# Shaping a nanobody against a Thermotogae sterol-binding domain

The starting design is a 125-residue nanobody (VHH) that sits against helices of its target, a sterol-binding domain protein from Thermotogae. Everything said here about structures and binding comes from computation, with nothing measured.

Target sequence: MRKKRRCDMTIREALNKMKERFDPEKLAGFEGTFAFEIRDGDPESFAISVKDGSLTIKEEEEAEDANCKIITDLDTFEAIMDGRKSAVTAFMLGKLKVKGDMNYAIRMNSIFFE

Starting nanobody: EVQLQASGGGFVQPGGSLRLSCAASGYFKNVHMIGWFRQAPGKEREFVSAIFGSVGEVTYYADSVKGRFTISRDNSKNTVYLQMNSLRAEDTATYYCAPGSSDSDDDDDDSKDYWGQGTQVTVSS

This is the structural model for those sequences.
Amino acid sequence: MRKKRRCDMTIREALNKMKERFDPEKLAGFEGTFAFEIRDGDPESFAISVKDGSLTIKEEEEAEDANCKIITDLDTFEAIMDGRKSAVTAFMLGKLKVKGDMNYAIRMNSIFFE
Amino acid sequence: EVQLQASGGGFVQPGGSLRLSCAASGYFKNVHMIGWFRQAPGKEREFVSAIFGSVGEVTYYADSVKGRFTISRDNSKNTVYLQMNSLRAEDTATYYCAPGSSDSDDDDDDSKDYWGQGTQVTVSS
């Protein structure tokens, strides 16, 4: 059954909020590429690259060499971006999965949500 | 399969302390995060605390327990501990430990299989 209304937050809007929440001091010296698969997202696949204290979004490309991949659904992703749910809780409950180097996921959580 | 066994629960007065243990059996080669959850009767399980990492400890706490509970890990014993201080009546629950997720890349992995038996903590005067 197709939903009648759009999801209330686009992936692009969420990513812009992430850019605004960045603490540049936490980004210093950190580099990495994060692939995302967001069920019911628009787009459903994208990547974020962190380099030289800045974040770049690769909305139409998925980096083959991503350091880790985050797999979740749109509702969980939005809740985390809105601060309504802890990313750690979602991971522990199986609502968010991490493939690849877990240390990168831990650093991302520290940079974005702590 | 990997099994986690929670123990150390008991009856304690408000303001008291308990230390829970989560011992791993089996092959825990790639478990990156171990956490504690609790469930009171008639309530959903809720997150309590988690610890990640093999060398440097990265810890997480629910707001309701922050400052009162301390999670730690002894890798030589494959055991995670939850030190619970300043206990309150609302901390009464069955406490479970569980891994976060497998590092196996299995998309249909159901982490509920790892929860095992809980240990009862009762805080009452």
């Amino acid at each position: 059954m197709r939903k009648k209304r759009r999801c209330d937050m686009t992936i692009r809007e969420a990513l812009n909020k992430m850019k605004e929440r960045f603490d540049p001091e936490k980004l210093a010296g950190f580099e990495g590429t994060f692939a995302f698969e967001i069920r019911d997202g628009d787009p459903e696949s994208f990547a974020i690259s962190v380099k030289d204290g800045s974040l770049t979004i690769k909305e139409e490309e998925e980096a083959e060499d991503a350091n880790c991949k985050i797999i979740t659904d749109l509702d969980t992703f939005e809740a985390i971006m809105d601060g309504r749910k802890s990313a750690v809780t979602a991971f522990m409950l199986g609502k968010l999965k991490v493939k690849g180097d877990m240390n990168y996921a831990i650093r991302m959580n520290s940079i974005f949500f702590e | 399969e990997v099994q986690l066994q929670a123990s150390g629960g008991g009856f304690v007065q408000p303001g008291g302390s308990l230390r829970l243990s989560c011992a791993a059996s089996g092959y825990f080669k790639n478990v990156h995060m171990i956490g504690w959850f609790r469930q009171a009767p008639g309530k959903e399980r809720e997150f309590v605390s988690a610890i990640f990492g093999s060398v440097g400890e990265v810890t997480y706490y629910a707001d309701s327990v922050k400052g009162r509970f301390t999670i730690s890990r002894d890798n030589s014993k494959n055991t995670v501990y939850l030190q619970m201080n300043s206990l309150r009546a609302e901390d009464t629950a069955t406490y479970y430990c569980a891994p976060g997720s497998s590092d196996s890349d299995d998309d249909d992995d159901d982490s509920k299989d790892y929860w095992g038996q809980g240990t009862q903590v009762t805080v009452s005067s």

Numbering is sequential along each chain, rather than following an antibody scheme. The binder's M33 in CDR1 and framework residues F37, F47 and Y60 cover a hydrophobic helical patch formed by target V88, T89, F91, M92 and L93. H32 in CDR1 and F52 and V58 in CDR2 meet a second patch, target M102 and I106. In CDR3, S101 rests on target F91 and D105 makes a backbone hydrogen bond with target K99.

Each mutant is built on the best design so far, the incumbent, and compared with it. Substitutions always refer to the binder.

## 1. G100I

With G100I in CDR3, predicted affinity falls sharply. The glycine only grazes target F91 and M92, and the mutant cannot be placed reliably. A bulky, branched side chain may crowd this spot or restrict the loop.

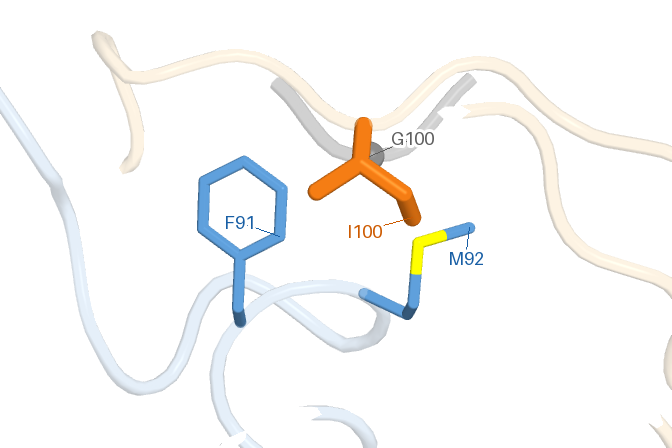
G100I laid onto the earlier pose by target F91 and M92, with the old side chain gray, the new one orange and target residues blue. These views use one predicted model apiece and draw its polar contacts as dashes; the discussion ignores those that don't recur across predictions.

## 2. H32R, A98W, D105E, D109Y

Together, H32R, A98W, D105E and D109Y are predicted to be neutral. In CDR3, W98 turns a faint contact with target M92 into packing and a hydrogen bond to its backbone, while Y109 newly reaches target G94. However, R32 gives up target M102 and E105 lets go of target K99. Gains and losses may cancel, and the incumbent stays.

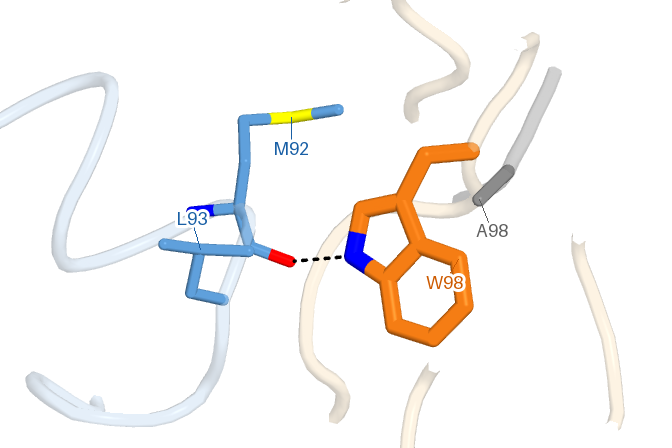
A98W beside target M92 and L93.

## 3. V58F

The CDR2 mutant V58F underperforms in silico. Valine lies against target I106, whereas phenylalanine yields no dependable binding mode. The ring is hydrophobic too, but perhaps the wrong size or shape.

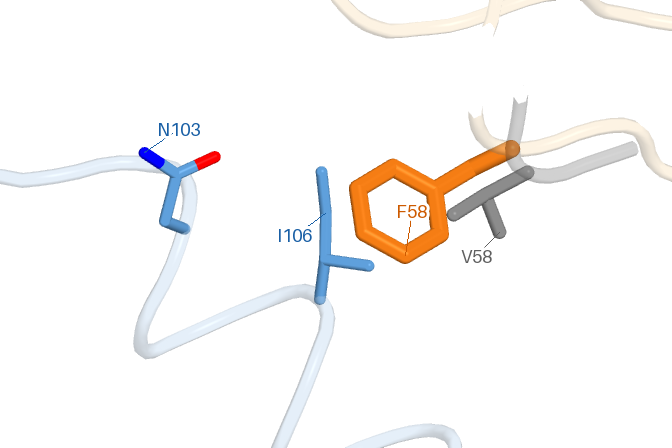
V58F with target N103 and I106.

## 4. D107Q

D107Q leaves predicted affinity essentially unchanged and is not kept. The CDR3 aspartate has no lasting partner, and the uncharged glutamine merely brushes target K97. Elsewhere, binder V58 slips off target I106.

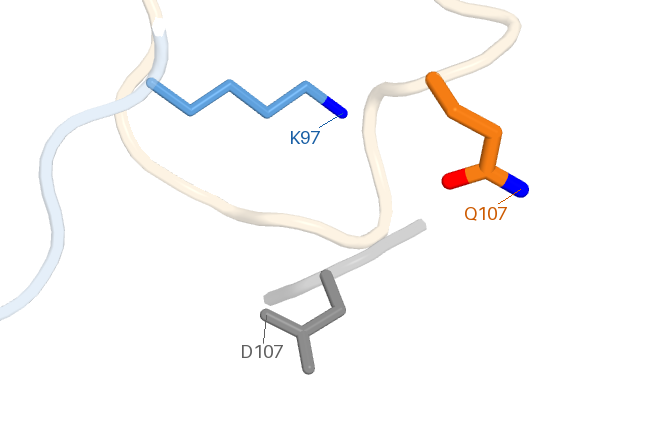
D107Q near target K97, with the old binder laid onto the new pose.

## 5. S101G, D105E

Combining S101G and D105E in CDR3 is predicted to be neutral. Removing the serine side chain loosens contact with target F91. The longer glutamate trades a backbone hydrogen bond with target K99 for a salt bridge, and binder F47 and A50 settle onto target M92. These new contacts bring no net advantage, so the incumbent stands.

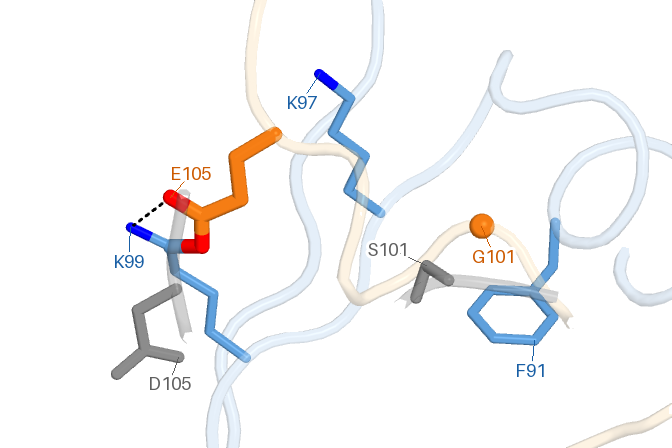
D105E and S101G with target F91, K97 and K99, the old binder laid onto the new pose.

## 6. H32F, S111D

Predicted affinity is lower with H32F and S111D. H32 leans on target M102, while S111 in CDR3 has no regular contact. Phenylalanine would seem a good match for methionine, but the mutant's placement is uncertain and the contacts do not explain the loss.

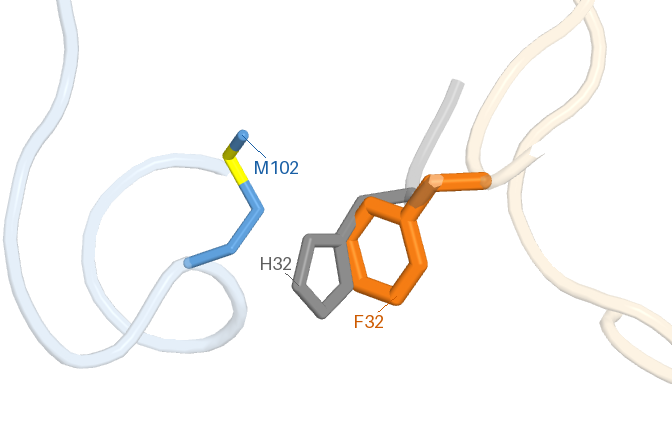
H32F next to target M102.

## 7. F52V, D103R

The pair F52V and D103R is predicted to be deleterious. Valine removes the CDR2 ring that spans target M102 and I106, and arginine reverses a CDR3 charge that just skims target G100. With no trustworthy pose, either could be responsible.

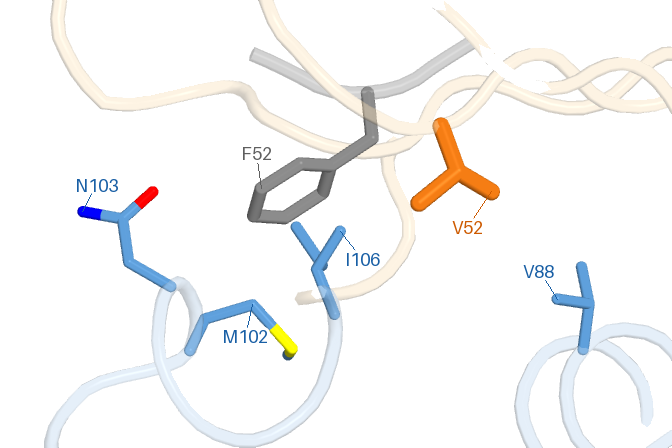
F52V with target V88, M102, N103 and I106.

## 8. I34L, G35S, F52L, S101R

A mutant carrying I34L, G35S, F52L and S101R underperforms badly in silico and finds no convincing fit. I34 and G35 in CDR1 lie at the edge of target M92, F52 covers target M102 and I106, and S101 meets target F91. Both hydrophobic patches could be disturbed at once.

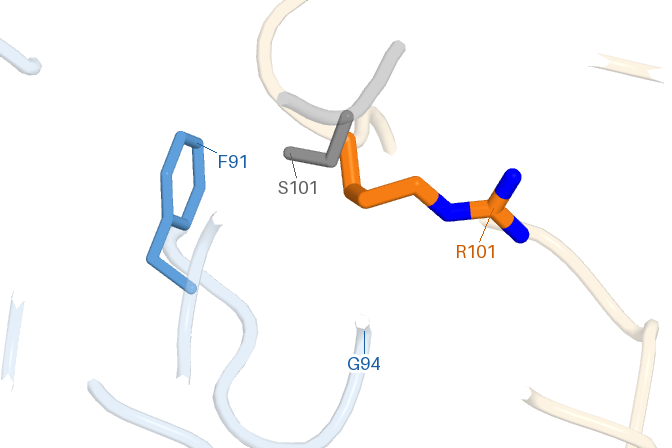
S101R near target F91 and G94.

## 9. D113R

Predicted affinity rises with D113R in CDR3. The aspartate makes no persistent contact, but arginine hydrogen-bonds to the backbone of target M92. Its long side chain can donate to a backbone carbonyl, which aspartate cannot, and this plausibly helps anchor the helix. Binder F47 shifts from target V88 to M92, A50 also meets M92, and binder S54 hydrogen-bonds to target N103. This mutant becomes the incumbent.

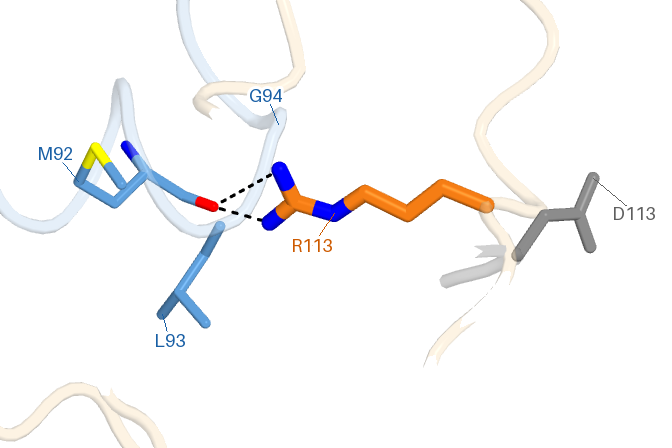
D113R beside target M92, L93 and G94.

## 10. V55N, V58I

With V55N and V58I in CDR2, the mutant outperforms the incumbent in silico. N55 loses the valine's faint contact with target N103, and binder S54 loses its hydrogen bond there. I58 stays on target I106, now joined by binder Y60. A slightly larger aliphatic side chain may fit this patch better, though neither substitution is tested alone. Both are carried forward.

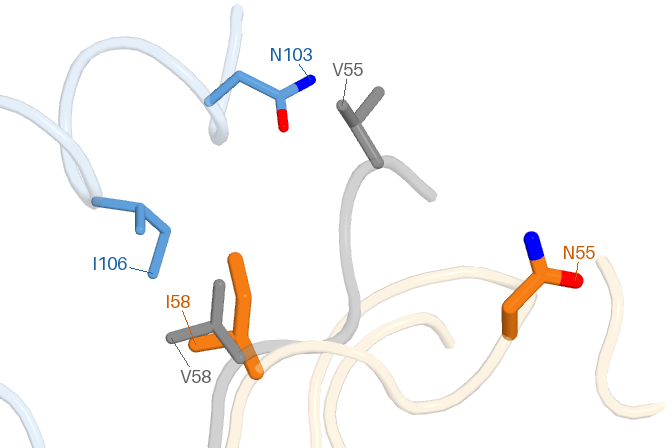
V58I and V55N with target N103 and I106.

## 11. F52V, S101R

Predicted affinity is far lower when F52V accompanies S101R, and no reliable complex emerges. F52 now lies across target M102, N103 and I106, more surface than valine is likely to cover. S101 lightly contacts target F91, L96 and K97, where arginine would add bulk and a positive charge near a lysine.

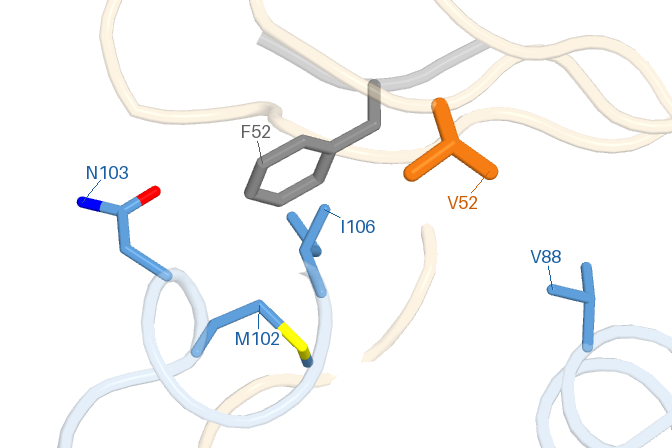
F52V among target V88, M102, N103 and I106.

## 12. G35I

On its own, G35I is predicted to be strongly deleterious. This CDR1 glycine scarcely meets target M92, yet replacing it leaves the pose unresolved. Its value may lie in the room it leaves for the methionine or for neighboring binder residues.

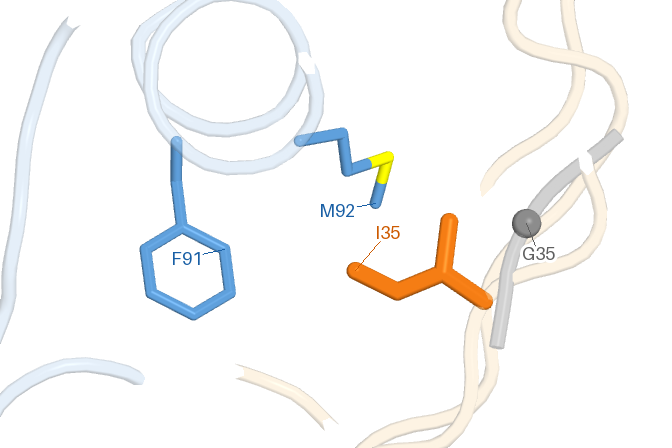
G35I by target F91 and M92.

## 13. F52L, S104A

Predicted affinity falls steeply with F52L and S104A, and the mutant has no well-defined placement. S104 in CDR3 has no stable partner, so suspicion rests on position 52, although it is not isolated. Leucine keeps the hydrophobic character but lacks the broad, flat face that phenylalanine offers target M102, N103 and I106.

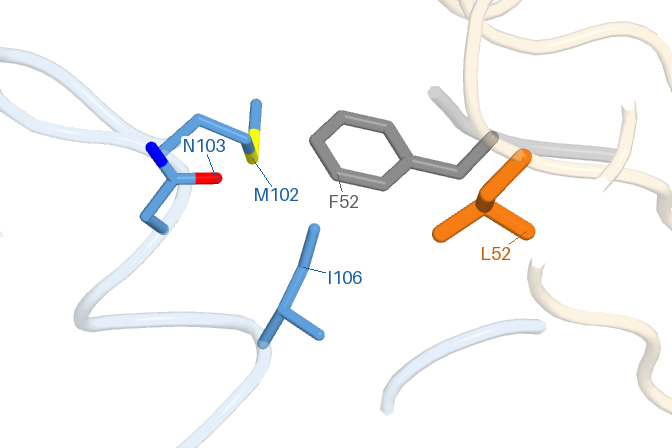
F52L with target M102, N103 and I106.

## 14. I34L, G35Y, A50S, D108I

The combination of I34L, G35Y, A50S and D108I underperforms by a wide margin in silico, without a credible pose. I34 and G35 border target M92, A50 in CDR2 presses against it, and D108 in CDR3 grazes target K97. Added bulk and polarity around the methionine are a plausible cause.

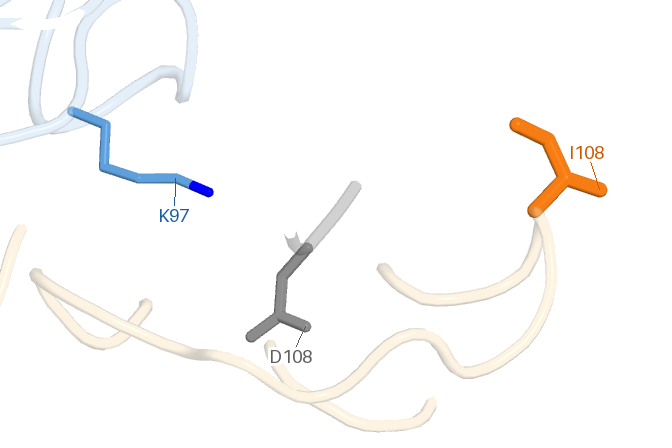
D108I near target K97, with the mutant laid onto the earlier pose.

## 15. D108L

D108L alone is predicted to be neutral. Where aspartate only skims target K97, leucine nestles among target R39, T72, D73, K95 and K97, largely on strands. Binder S101 closes on K97, and binder D106 gains a backbone hydrogen bond with R39 and a salt bridge with target K99. The contacts do not explain why this broader interface brings no gain, and the substitution is not kept.

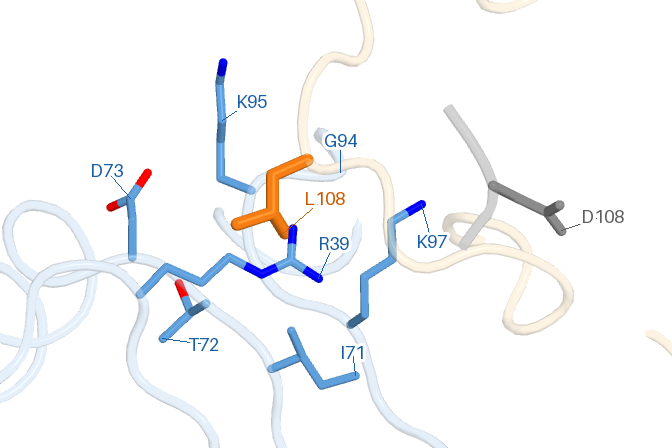
D108L with target R39, I71, T72, D73, G94, K95 and K97, the old binder laid onto the new pose.

## 16. G35A, R113L

With G35A and R113L, predicted affinity is much lower and the binding mode becomes uncertain. Alanine adds a methyl group near target M92, while leucine's side chain cannot make the arginine's hydrogen bond to that residue's backbone. Either change could account for the drop.

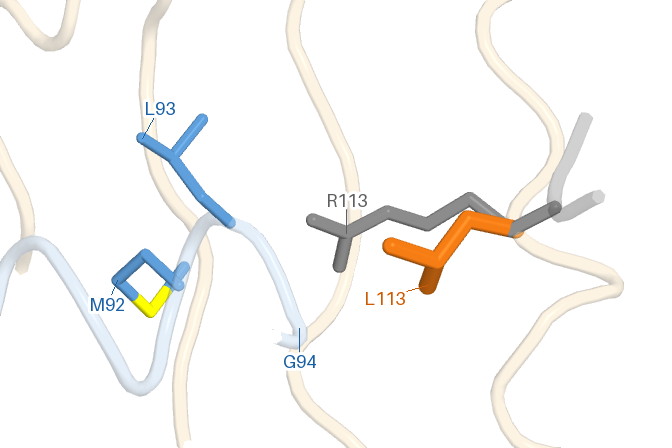
R113L by target M92, L93 and G94, with the mutant laid onto the earlier pose.

## 17. F52Q, I58Y, S104N, D110L

As a set, F52Q, I58Y, S104N and D110L are predicted to be highly deleterious, leaving no dependable pose. Polar glutamine replaces the ring on target M102, N103 and I106, and tyrosine brings a large ring to the other contact with I106. In CDR3, D110 rests on target G94 and S104 has no steady partner. The CDR2 changes fit earlier losses, but blame cannot be apportioned.

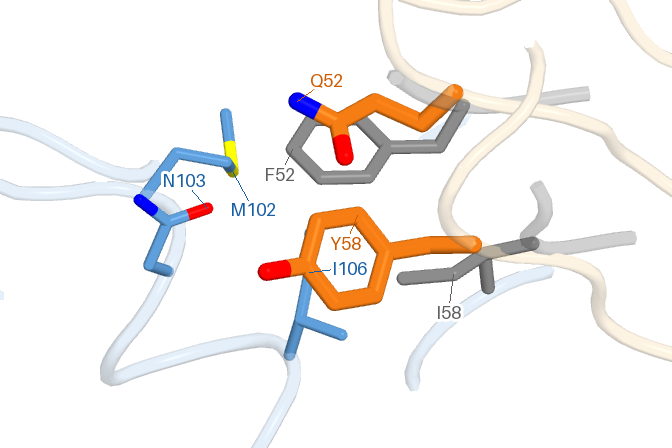
F52Q and I58Y with target M102, N103 and I106.

## 18. G100S, D106E, D107E, D108L

Predicted affinity is higher with G100S, D106E, D107E and D108L, all in CDR3. S100 firms up the light contact with target F91 and M92, apparently fitting where isoleucine did not.

D106 and D108 only graze target K97, and D107 is unengaged. Now E106 forms salt bridges with target R39 and K99, makes a backbone hydrogen bond with R39 and lies against target I71, despite approaching the like-charged target E37. E107 makes a backbone hydrogen bond with K97, and L108 contacts target R39, T72, D73 and K95. Binder D110 gains target L93, while binder Y60 leaves target I106.

Since D108L alone was neutral, the gain probably needs at least one of its companions, perhaps through glutamate's longer reach. All four substitutions enter the incumbent.

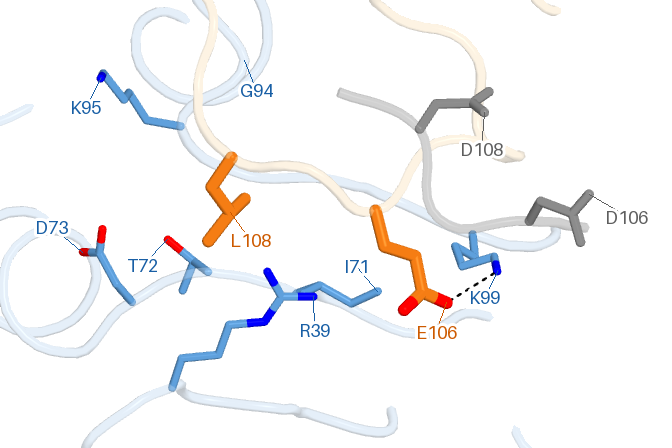
D108L and D106E with target R39, I71, T72, D73, G94, K95 and K99, the old binder laid onto the new pose.

## 19. S101R

Taken alone, S101R underperforms in silico. Serine sits against target K97, whereas arginine only brushes target G94. Binder E106 also loses its contact with target I71 and its salt bridge with target K99, though it moves clear of target E37. The large, positive side chain probably displaces the loop from these lysine-bearing strands, and the incumbent stays.

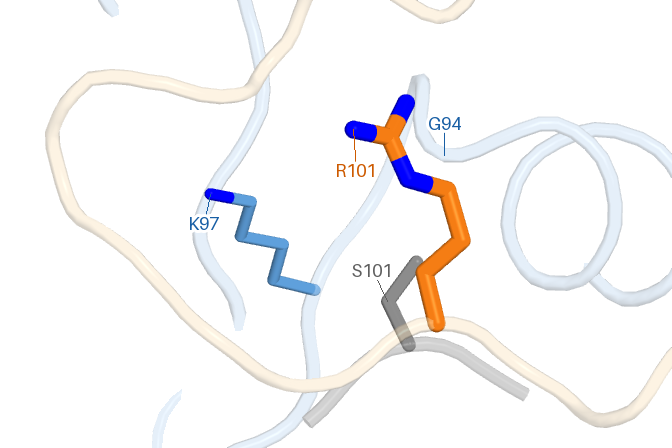
S101R near target G94 and K97.

## The resulting design

The best design is mutant 18, which carries V55N, V58I, G100S, D106E, D107E, D108L and D113R. Its predicted affinity is far higher than that of the start, although its modelled interface is only moderately confident.

Final nanobody: EVQLQASGGGFVQPGGSLRLSCAASGYFKNVHMIGWFRQAPGKEREFVSAIFGSNGEITYYADSVKGRFTISRDNSKNTVYLQMNSLRAEDTATYYCAPSSSDSDEELDDSKRYWGQGTQVTVSS

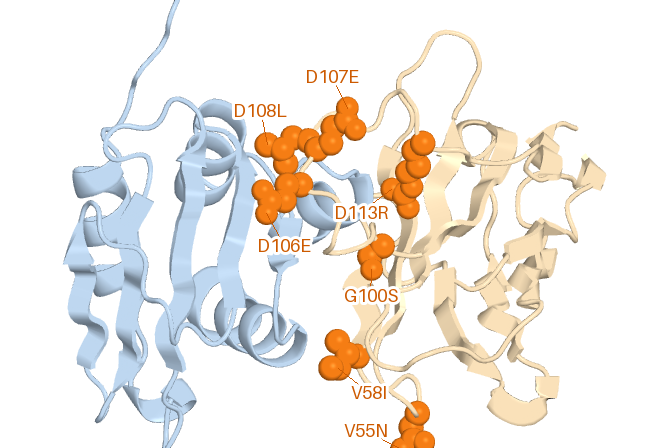
The whole final complex, with the target pale blue, the binder pale orange and side chains that differ from the start as orange spheres.

## What this target wants from a binder

The predictions favor a close, mostly hydrophobic fit around the target helix from V88 to L93, supplied by binder M33, F37, F47, A50 and Y60. Near target M92, they favor glycine at binder position 35, a small residue at 100, and arginine at 113 to hydrogen-bond to the backbone.

On target M102 and I106, they favor phenylalanine at binder position 52 and a branched aliphatic residue at 58. Every mutant lacking F52 underperformed in silico, though each carried other substitutions.

Along the target's strands, the favored CDR3 pairs acidic E106 with target R39 and K99, supported by the backbone hydrogen bond from E107 and packing from L108. These are best regarded as a set, together with S100.

The predictions argue against bulk at binder positions 35 and 100, aromatic rings at 58 and arginine at 101. They also show that additional contacts alone need not raise predicted affinity.